The surface this binder covers is a stretch of β-sheet with an adjoining loop and the start of a helix, where aromatic and aliphatic side chains lie among charged ones. It belongs to a Nudix hydrolase domain-containing protein from Halobacteria.

Target sequence: MTEFESVAAKVDSHAAVGITNDDGEVLLMNDGSHGWTLIAFPVDPTEDWTAVTRQEAESLLDVTVVLERIETVRRIDFHPESDNDQRFSIYHVIFNASIEGDVVVAESETTTDEDLTLKWFDSVPDNQEDEVADDIERFLEA

Starting minibinder, 63 residues: PEEYEIFADNDKYYLQAFKKGDKYYLLLYEKREGEVFYFPFSDKELLEDFRQHIEEELEEEEQ

Predicted complex (target, then binder):
Amino acid sequence: MTEFESVAAKVDSHAAVGITNDDGEVLLMNDGSHGWTLIAFPVDPTEDWTAVTRQEAESLLDVTVVLERIETVRRIDFHPESDNDQRFSIYHVIFNASIEGDVVVAESETTTDEDLTLKWFDSVPDNQEDEVADDIERFLEA
Amino acid sequence: PEEYEIFADNDKYYLQAFKKGDKYYLLLYEKREGEVFYFPFSDKELLEDFRQHIEEELEEEEQ
Repeated sequence: MTEFESVAAKVDSHAAVGITNDDGEVLLMNDGSHGWTLIAFPVDPTEDWTAVTRQEAESLLDVTVVLERIETVRRIDFHPESDNDQRFSIYHVIFNASIEGDVVVAESETTTDEDLTLKWFDSVPDNQEDEVADDIERFLEA
Repeated sequence: PEEYEIFADNDKYYLQAFKKGDKYYLLLYEKREGEVFYFPFSDKELLEDFRQHIEEELEEEEQ
């Protein structure tokens, strides 16, 4: 399996959430498979972008989440070699959000595929793809 | 749809917001590709943010 085939098999749009604290750090997640990224969730074509993103973020963080604004939107086009010869697009939306309460973060250095960890970062982690790094960096300039 | 606002209608795309029921929708029709997208939002201000970013993205593609 290649990264392209993995992405092509997943055709859902995604919403990501940028959350910062008073020390200028950004909250990232790591599920053991993709390194440190912004918190992100899939959004199905019929789903409400606002409702899904808030609900999923609150469920993950166990605090109230307020979506403040959209930081950026990227459109990703796919050209499958299927017999339909159709192009299709998905959208990745990055929300700027705030929280009410304290998020429990892990101090563990070890991450497994079954464990999801949350940690505050004051800089972009190493070894990120350019787009992931750009997304994170947007929230470190505050 | 009962209320709507058209933001763009050119040879490449059509972009409109409308309300249906309790939700707001942004409709994007990409004319060259023949694709139609609906983006549901329960927050009008966030829909307007989304629209603004979508127009910027679409304008970059025209180069």

Every structure and every effect on binding described here is computed, not measured.

The binder meets this surface mainly with its fourth strand and its helix. On the strand, Phe37, Phe39 and Phe41 cover the target's Tyr91 and Trp49, while Pro40 hydrogen-bonds to that tryptophan backbone to backbone. From the helix, Leu46, Phe50 and Ile54 rest on a hydrophobic patch that includes the target's Leu67, Ile70, Val73, Val93 and Phe95. Salt bridges to the target's Asp48, Arg75 and Arg87 flank this core. Each variant edits the running best, which at first is the starting design.

In silico, the Phe41Tyr variant's affinity declines relative to the running best. Phe41, on the fourth strand, lies against the target's Trp49, and tyrosine keeps that contact while also reaching the target's Thr50 and Ile70. Touching more residues does not help here, perhaps because the added hydroxyl is poorly accommodated in a largely nonpolar spot.

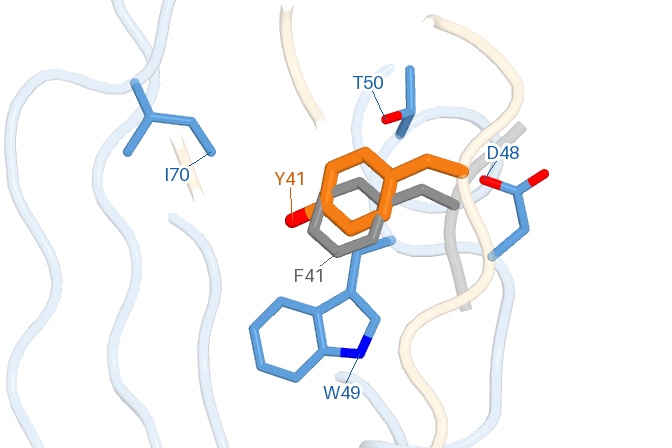
Phe41Tyr beside the target's Trp49, Thr50 and Ile70, with the old side chain in gray, the new one in orange and target residues in blue. Each close-up shows one of several predicted models, with close polar atoms joined by dashes; the text goes by what most predictions agree on, which may be fewer bonds.

Variant Asp49Ser behaves as a compromised binder in the prediction. Asp49, on the helix, rests against the target's Ile70 and hydrogen-bonds to its backbone. Serine only grazes that residue in this model, suggesting that a shorter side chain holds the target strand less reliably.

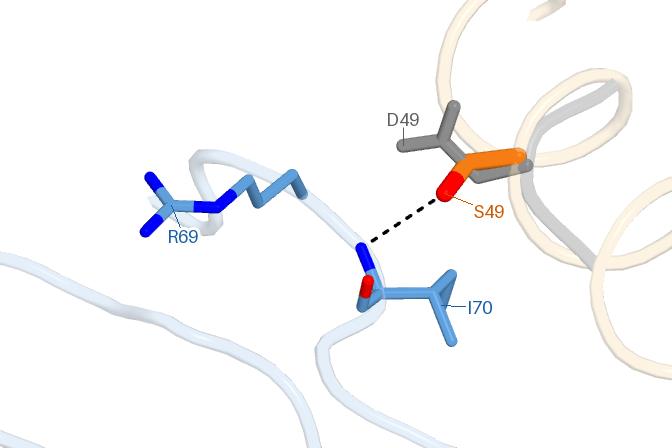
Asp49Ser near the target's Arg69 and Ile70.

With Phe39Met + Leu58Lys, predicted binding weakens sharply. Phe39, on the fourth strand, spans the target's Trp49 and Tyr91, whereas Leu58 on the helix just brushes the target's Arg75. The variant cannot be placed reliably, so its contacts are unknown. Losing an aromatic ring among aromatic partners seems the likelier cause, but the edits are not tested separately.

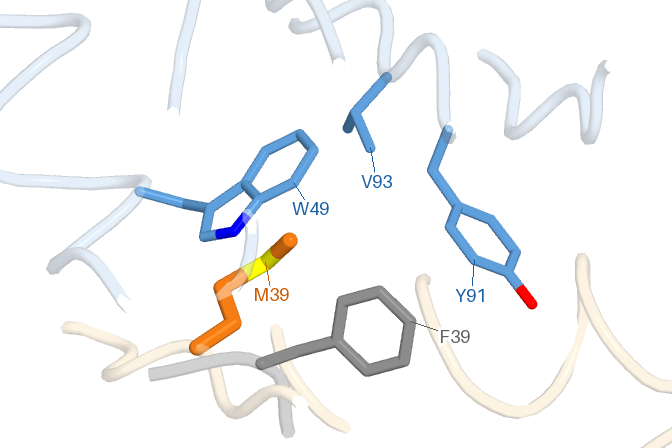
Phe39Met with the target's Trp49, Tyr91 and Val93.

For the Glu30Gln + Glu33Gln variant, binding to the target is expected to persist about unchanged. Glu30 on the third strand and Glu33 in the following loop form salt bridges with the target's Arg75 and Arg87, respectively. Once neutral, Gln30 hydrogen-bonds to the target's Tyr91 and Gln33 hardly reaches its arginine. These bridges appear dispensable, or else the new bond offsets their loss.

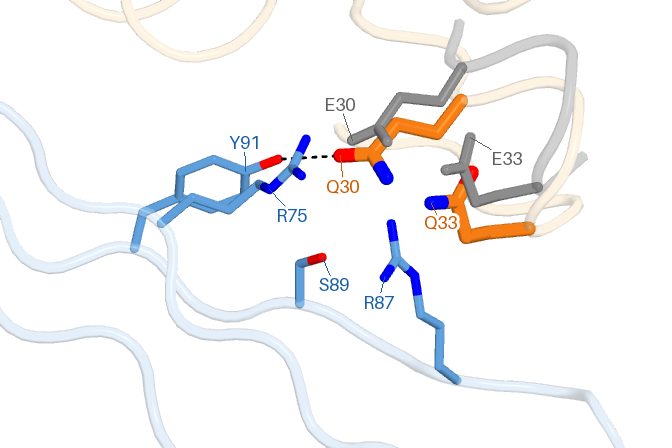
Glu30Gln + Glu33Gln with the target's Arg75, Arg87 and Tyr91.

Here Phe41Arg is examined, and modelled binding is greatly diminished by it. The phenyl ring that lay on the target's Trp49 gives way to a flexible, charged side chain, and no dependable bound arrangement emerges. Together with the tyrosine result, this suggests that the position dislikes polar groups.

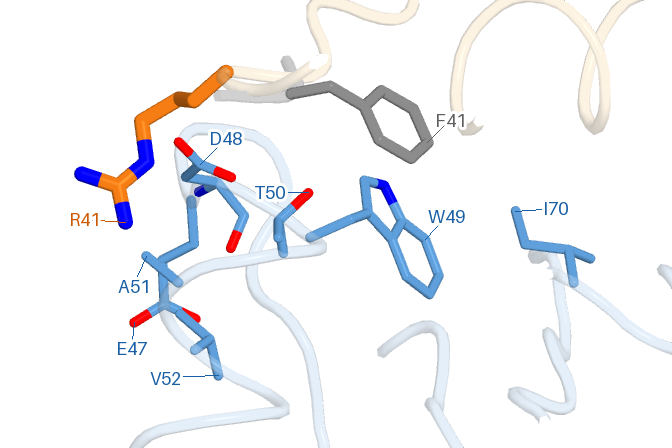
Phe41Arg laid onto the earlier design's pose, near the target's Asp48, Trp49, Thr50 and Ile70.

The Glu35Ile variant's computed affinity falls below that of the running best. Glu35, on the fourth strand, lightly touches the target's Arg87, Phe88 and Ser89, while isoleucine skims only the arginine. A side chain that branches near the backbone may lack the reach needed here, although such faint contacts explain little.

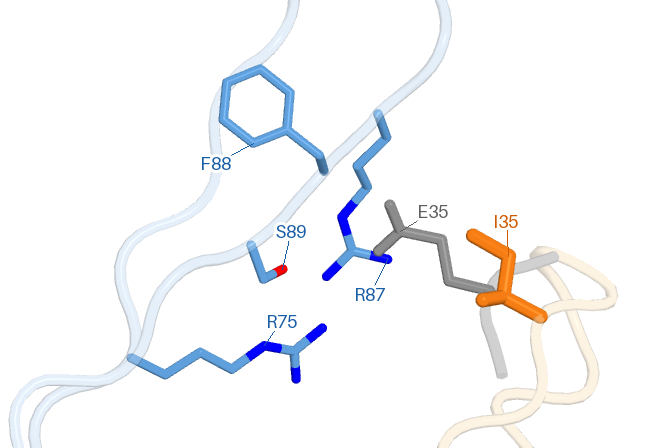
Glu35Ile beside the target's Arg87, Phe88 and Ser89.

Variant Asn10Ser + Glu57Gln is predicted to be an improved binder. Loop position 10 has no lasting target contact with either side chain, and helix position 57 only skirts the target's Val73, Arg74 and Arg75 before and after, so the local contacts do not explain the gain. Elsewhere, the binder's Glu35 settles against the target's Phe88 and hydrogen-bonds to the backbone of target Ser89, while the binder's Glu61 no longer sits near the like charge of target Asp77. Both edits are carried forward in the new running best.

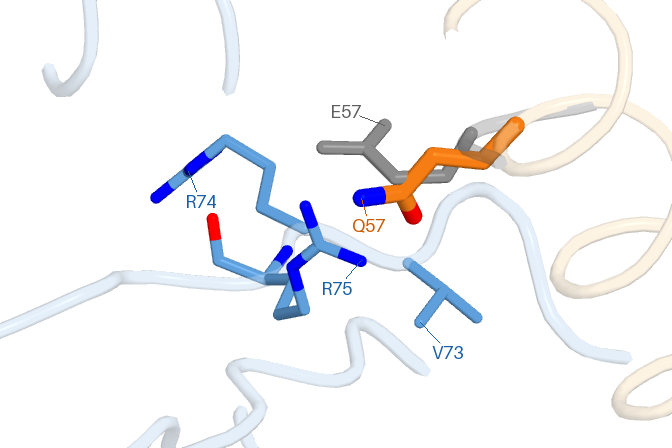
Glu57Gln near the target's Val73, Arg74 and Arg75.

With Tyr38Gln + Leu46Tyr, computed binding weakens greatly. Tyr38, on the fourth strand, has no consistent target partner, but Leu46 on the helix nestles among the target's Thr50, Leu67, Arg69 and Phe95. The variant's placement is uncertain. Tyrosine may be too bulky for the leucine's niche, though removing Tyr38 could also disturb the binder's own fold.

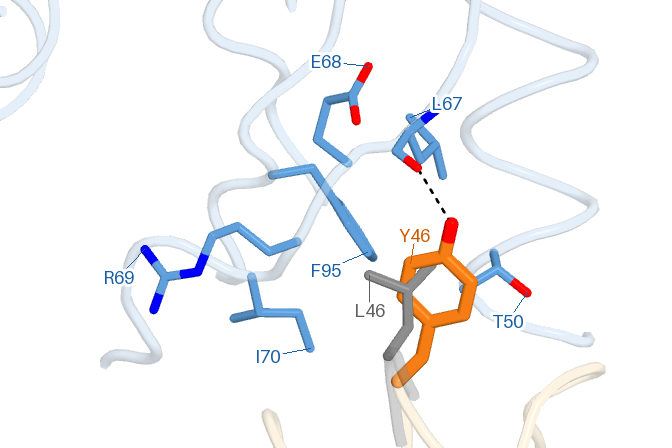
Leu46Tyr among the target's Thr50, Leu67, Arg69 and Phe95.

For the Ser42Lys variant, binding is expected to deteriorate severely. Ser42 sits in the loop between the fourth strand and the helix, its backbone hydrogen-bonded to the target's Asp48. Lysine might seem a natural partner for that acid, yet no trustworthy complex results. This turn may need a small residue more than a complementary charge.

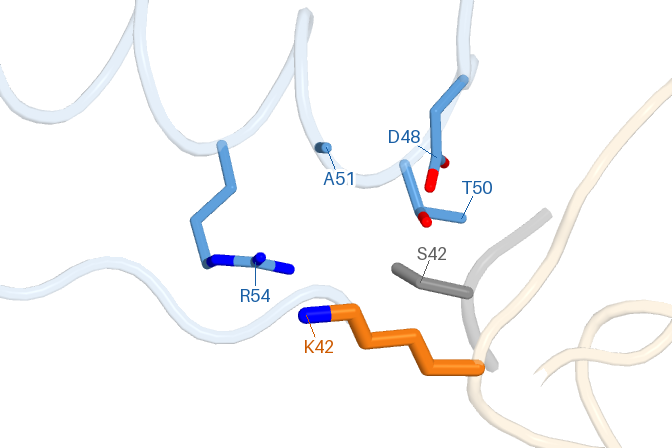
Ser42Lys with the target's Asp48, Thr50, Ala51 and Arg54.

Here Leu28Val + Glu35Asp is examined, and predicted binding is diminished. On the third strand, valine gives up Leu28's faint touch on the target's Tyr91. Asp35 keeps the glutamate's salt bridge to target Arg87 but loses its packing with target Phe88 and its hydrogen bonding to target Ser89. Shortening position 35 plausibly matters more, since the same charge no longer comes with the same reach.

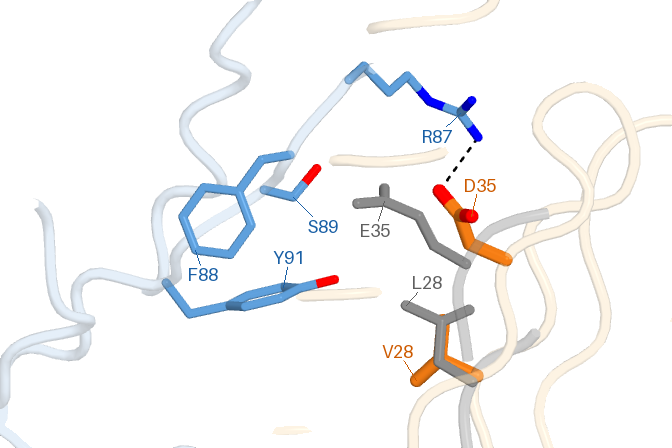
Leu28Val + Glu35Asp with the target's Arg87, Phe88, Ser89 and Tyr91.

In silico, the Glu30Asp variant's affinity improves over the running best. Glu30 by now pairs with the target's Arg75 and Arg87 and hydrogen-bonds to its Tyr91; aspartate keeps only the Arg75 bridge. The binder's Glu35 and Phe37 also engage that arginine, while its Glu61 lets go. The shorter acid may allow the arginine to settle closer to the binder's sheet. Glu30Asp is carried forward.

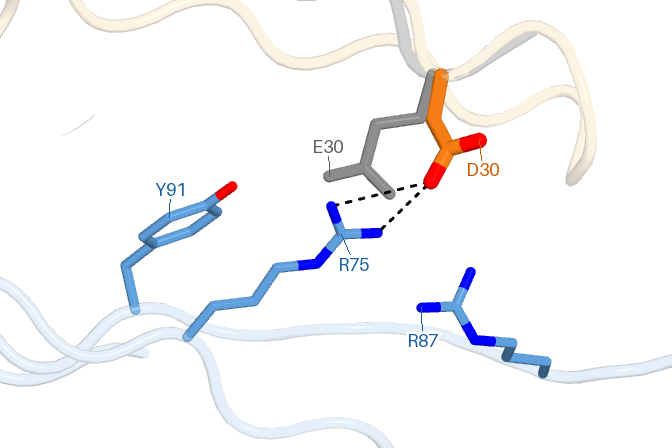
Glu30Asp beside the target's Arg75, Arg87 and Tyr91.

Variant Glu35Met + Leu58Ile behaves as a stronger binder in the model. Methionine trades the glutamate's polar links with the target's Arg75 and Ser89 for packing along target Arg87, and stays against target Phe88. Helix position 58 has no persistent target contact either way. A long, flexible, nonpolar side chain plausibly suits position 35, although its contribution is not isolated. Both edits join the running best.

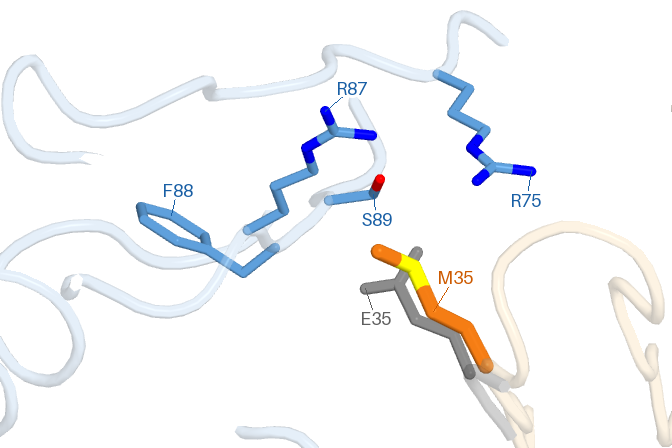
Glu35Met with the target's Arg75, Arg87, Phe88 and Ser89.

With Ala17Ser + Glu33Asp, predicted binding holds steady. Position 17, on the second strand, does not engage the target before or after, and Asp33 preserves the loop's salt bridge to target Arg87. The binder's Met35 slips off that arginine and its Arg32 comes near the like-charged target Arg75, at no evident net cost. The running best stays as it is.

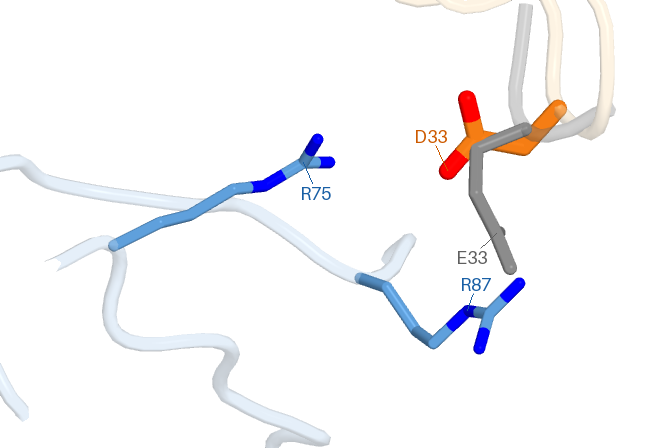
Glu33Asp near the target's Arg75 and Arg87.

For the Glu33Tyr variant, modelled binding remains essentially unchanged. Tyrosine lies against the target's Arg87 in place of the salt bridge, a common arrangement for aromatic rings and arginines. Alongside the glutamine and aspartate variants, this marks loop position 33 as apparently tolerant. The edit is not kept.

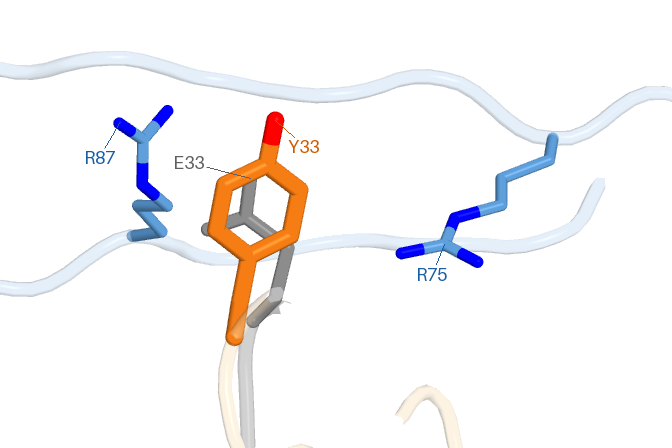
Glu33Tyr near the target's Arg75 and Arg87.

Here Asp49Gln + His53Lys is examined, and computed binding is largely unaffected. Both original helix residues hydrogen-bond to the backbone of the target's Ile70. Gln49 retains its bond and adds packing with target Arg69, whereas Lys53 releases target Ile70 and keeps only its contact with target Val73. A gain and a loss may cancel, and neither edit is adopted.

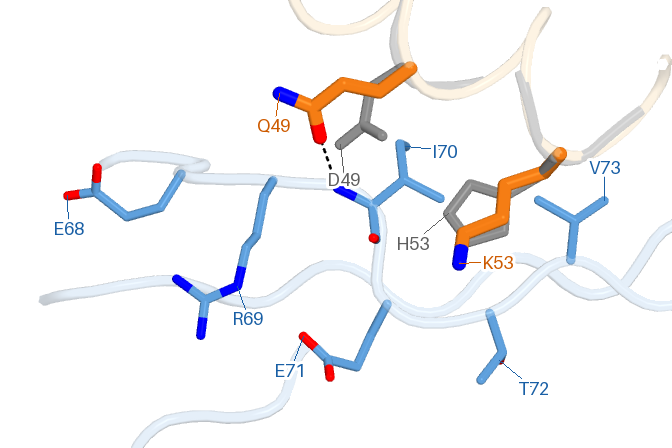
Asp49Gln + His53Lys along the target's Arg69, Ile70 and Val73.

The Met35Gln + Phe39Leu variant's predicted affinity drops far below that of the running best. Gln35 hydrogen-bonds to the backbone of the target's Arg87 but loses methionine's packing there and on target Phe88. Leu39 still meets the target's Trp49, yet touches its Pro45 instead of its Tyr91. The binder's Phe37, Phe41 and Ser42 lose contacts too, suggesting that the whole strand sits less well. Either edit could be responsible, though both variants that replace Phe39 fare very poorly.

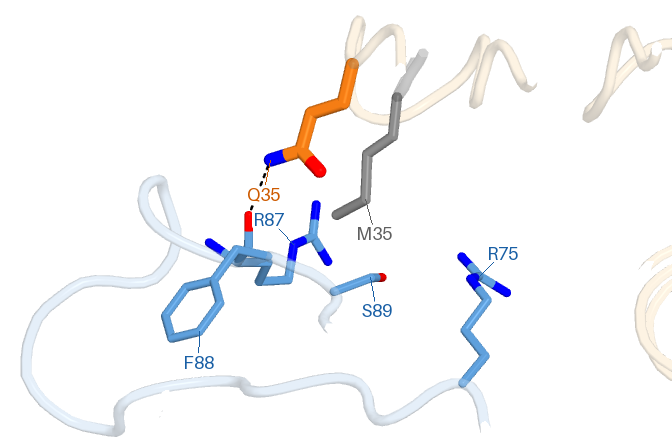
Met35Gln beside the target's Arg87, Phe88 and Ser89.

Variant Ser42Trp is modelled as a severely compromised binder. In the running best, Ser42 hydrogen-bonds to the target's Asp48 and Thr50 through both its backbone and its hydroxyl. Tryptophan keeps the backbone bonds and leans on the aspartate, but the side-chain bonds vanish, as does the salt bridge from the binder's Lys23 to target Asp48. As with lysine, a large residue seems unable to replace a compact hydroxyl in this turn.

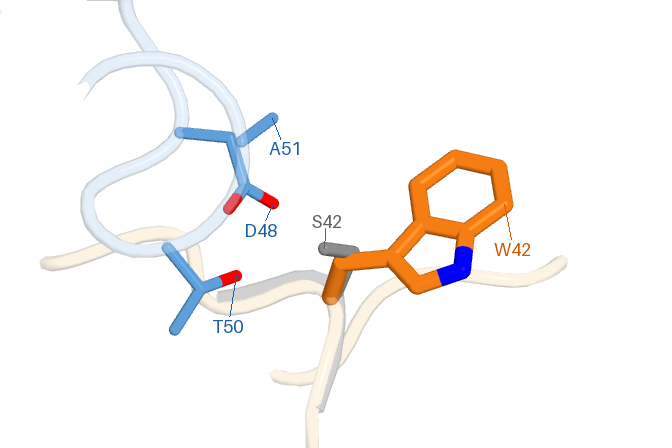
Ser42Trp with the target's Asp48, Thr50 and Ala51.

With Tyr13Trp + Lys23Arg, expected binding stays about level. Either aromatic residue at position 13, on the second strand, merely brushes the target's Arg75. On the third strand, Arg23 reproduces lysine's packing and salt bridge with the target's Asp48. Similar chemistry gives similar contacts, and the running best is retained.

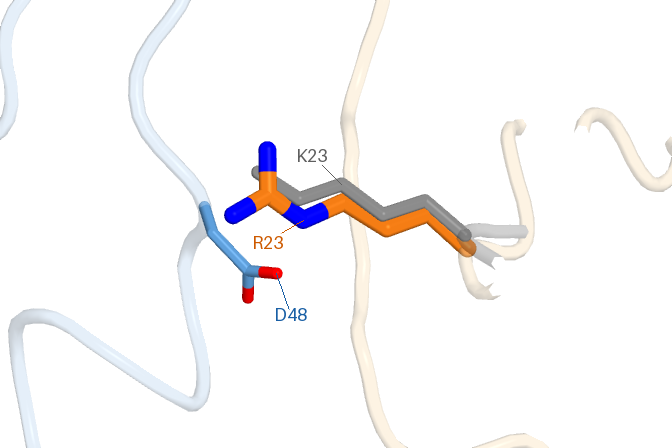
Lys23Arg beside the target's Asp48.

For the Asp49Ser + Phe50Ile variant, binding is predicted to deteriorate greatly. Ser49 this time keeps the hydrogen bond to the backbone of the target's Ile70, and Ile50 touches the target's Ile70, Val73 and Val93 just as phenylalanine does, so these partners alone do not explain the drop. The smaller side chain at 50 may fill the patch less well, and the binder's Phe41 loses contact with target Thr50 and Ile70. Since Asp49Ser was unfavorable by itself earlier, Phe50Ile cannot be assigned all the blame.

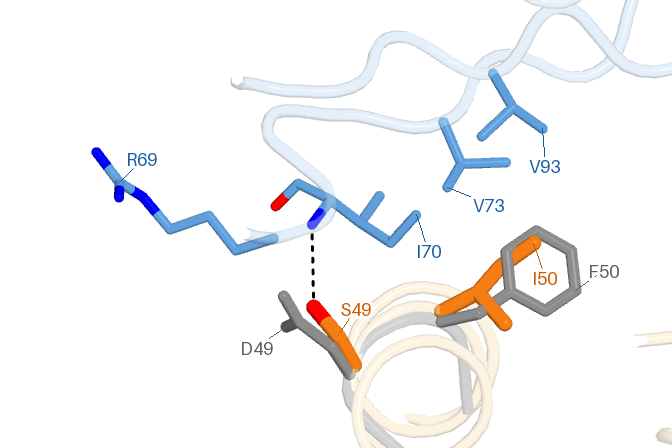
Asp49Ser + Phe50Ile with the target's Arg69, Ile70, Val73 and Val93.

The overall best design carries Asn10Ser + Glu30Asp + Glu35Met + Glu57Gln + Leu58Ile. It is predicted to bind far better than the starting design, and its interface is modelled with confidence.

Final sequence: PEEYEIFADSDKYYLQAFKKGDKYYLLLYDKREGMVFYFPFSDKELLEDFRQHIEEQIEEEEQ

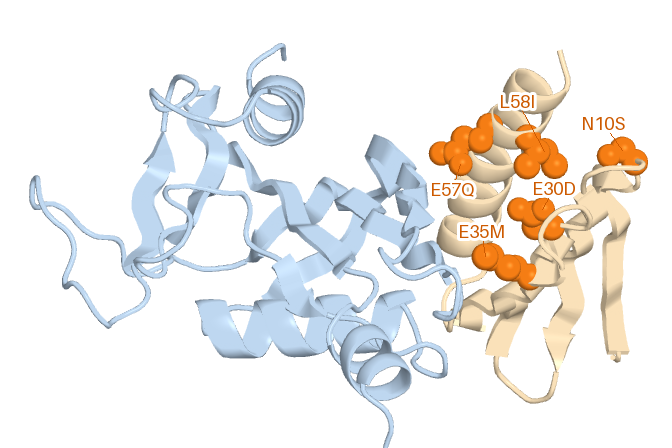
The whole final complex, with the target in pale blue, the binder in pale orange and the side chains that differ from the start as orange spheres.

For this target, the predictions favor a binder that keeps a closely fitted hydrophobic core. On the binder's strand, that means Phe37, Phe39 and Phe41 over the target's Tyr91 and Trp49, with a backbone hydrogen bond from binder Pro40. On its helix, it means Leu46 and Phe50 against the patch around target Ile70, with aspartate or glutamine at 49 reaching the target's backbone. Between strand and helix, binder position 42 is best left as serine, bonded to the target's Asp48 and Thr50.

The predicted gains come from outside that core, chiefly near the target's Arg75, Arg87 and Phe88. A short acid at binder position 30 is the only gain traced to a single edit; methionine at 35 and glutamine at 57 are favored together with their companion edits. Binder position 33 accepts varied side chains, and 23 appears to take either lysine or arginine. The predictions argue against polar groups at binder position 41, large residues at 42, isoleucine at 35 and serine at 49, and, on the weaker evidence of paired edits, against enlarging Leu46 or giving up the aromatic rings at 39 and 50.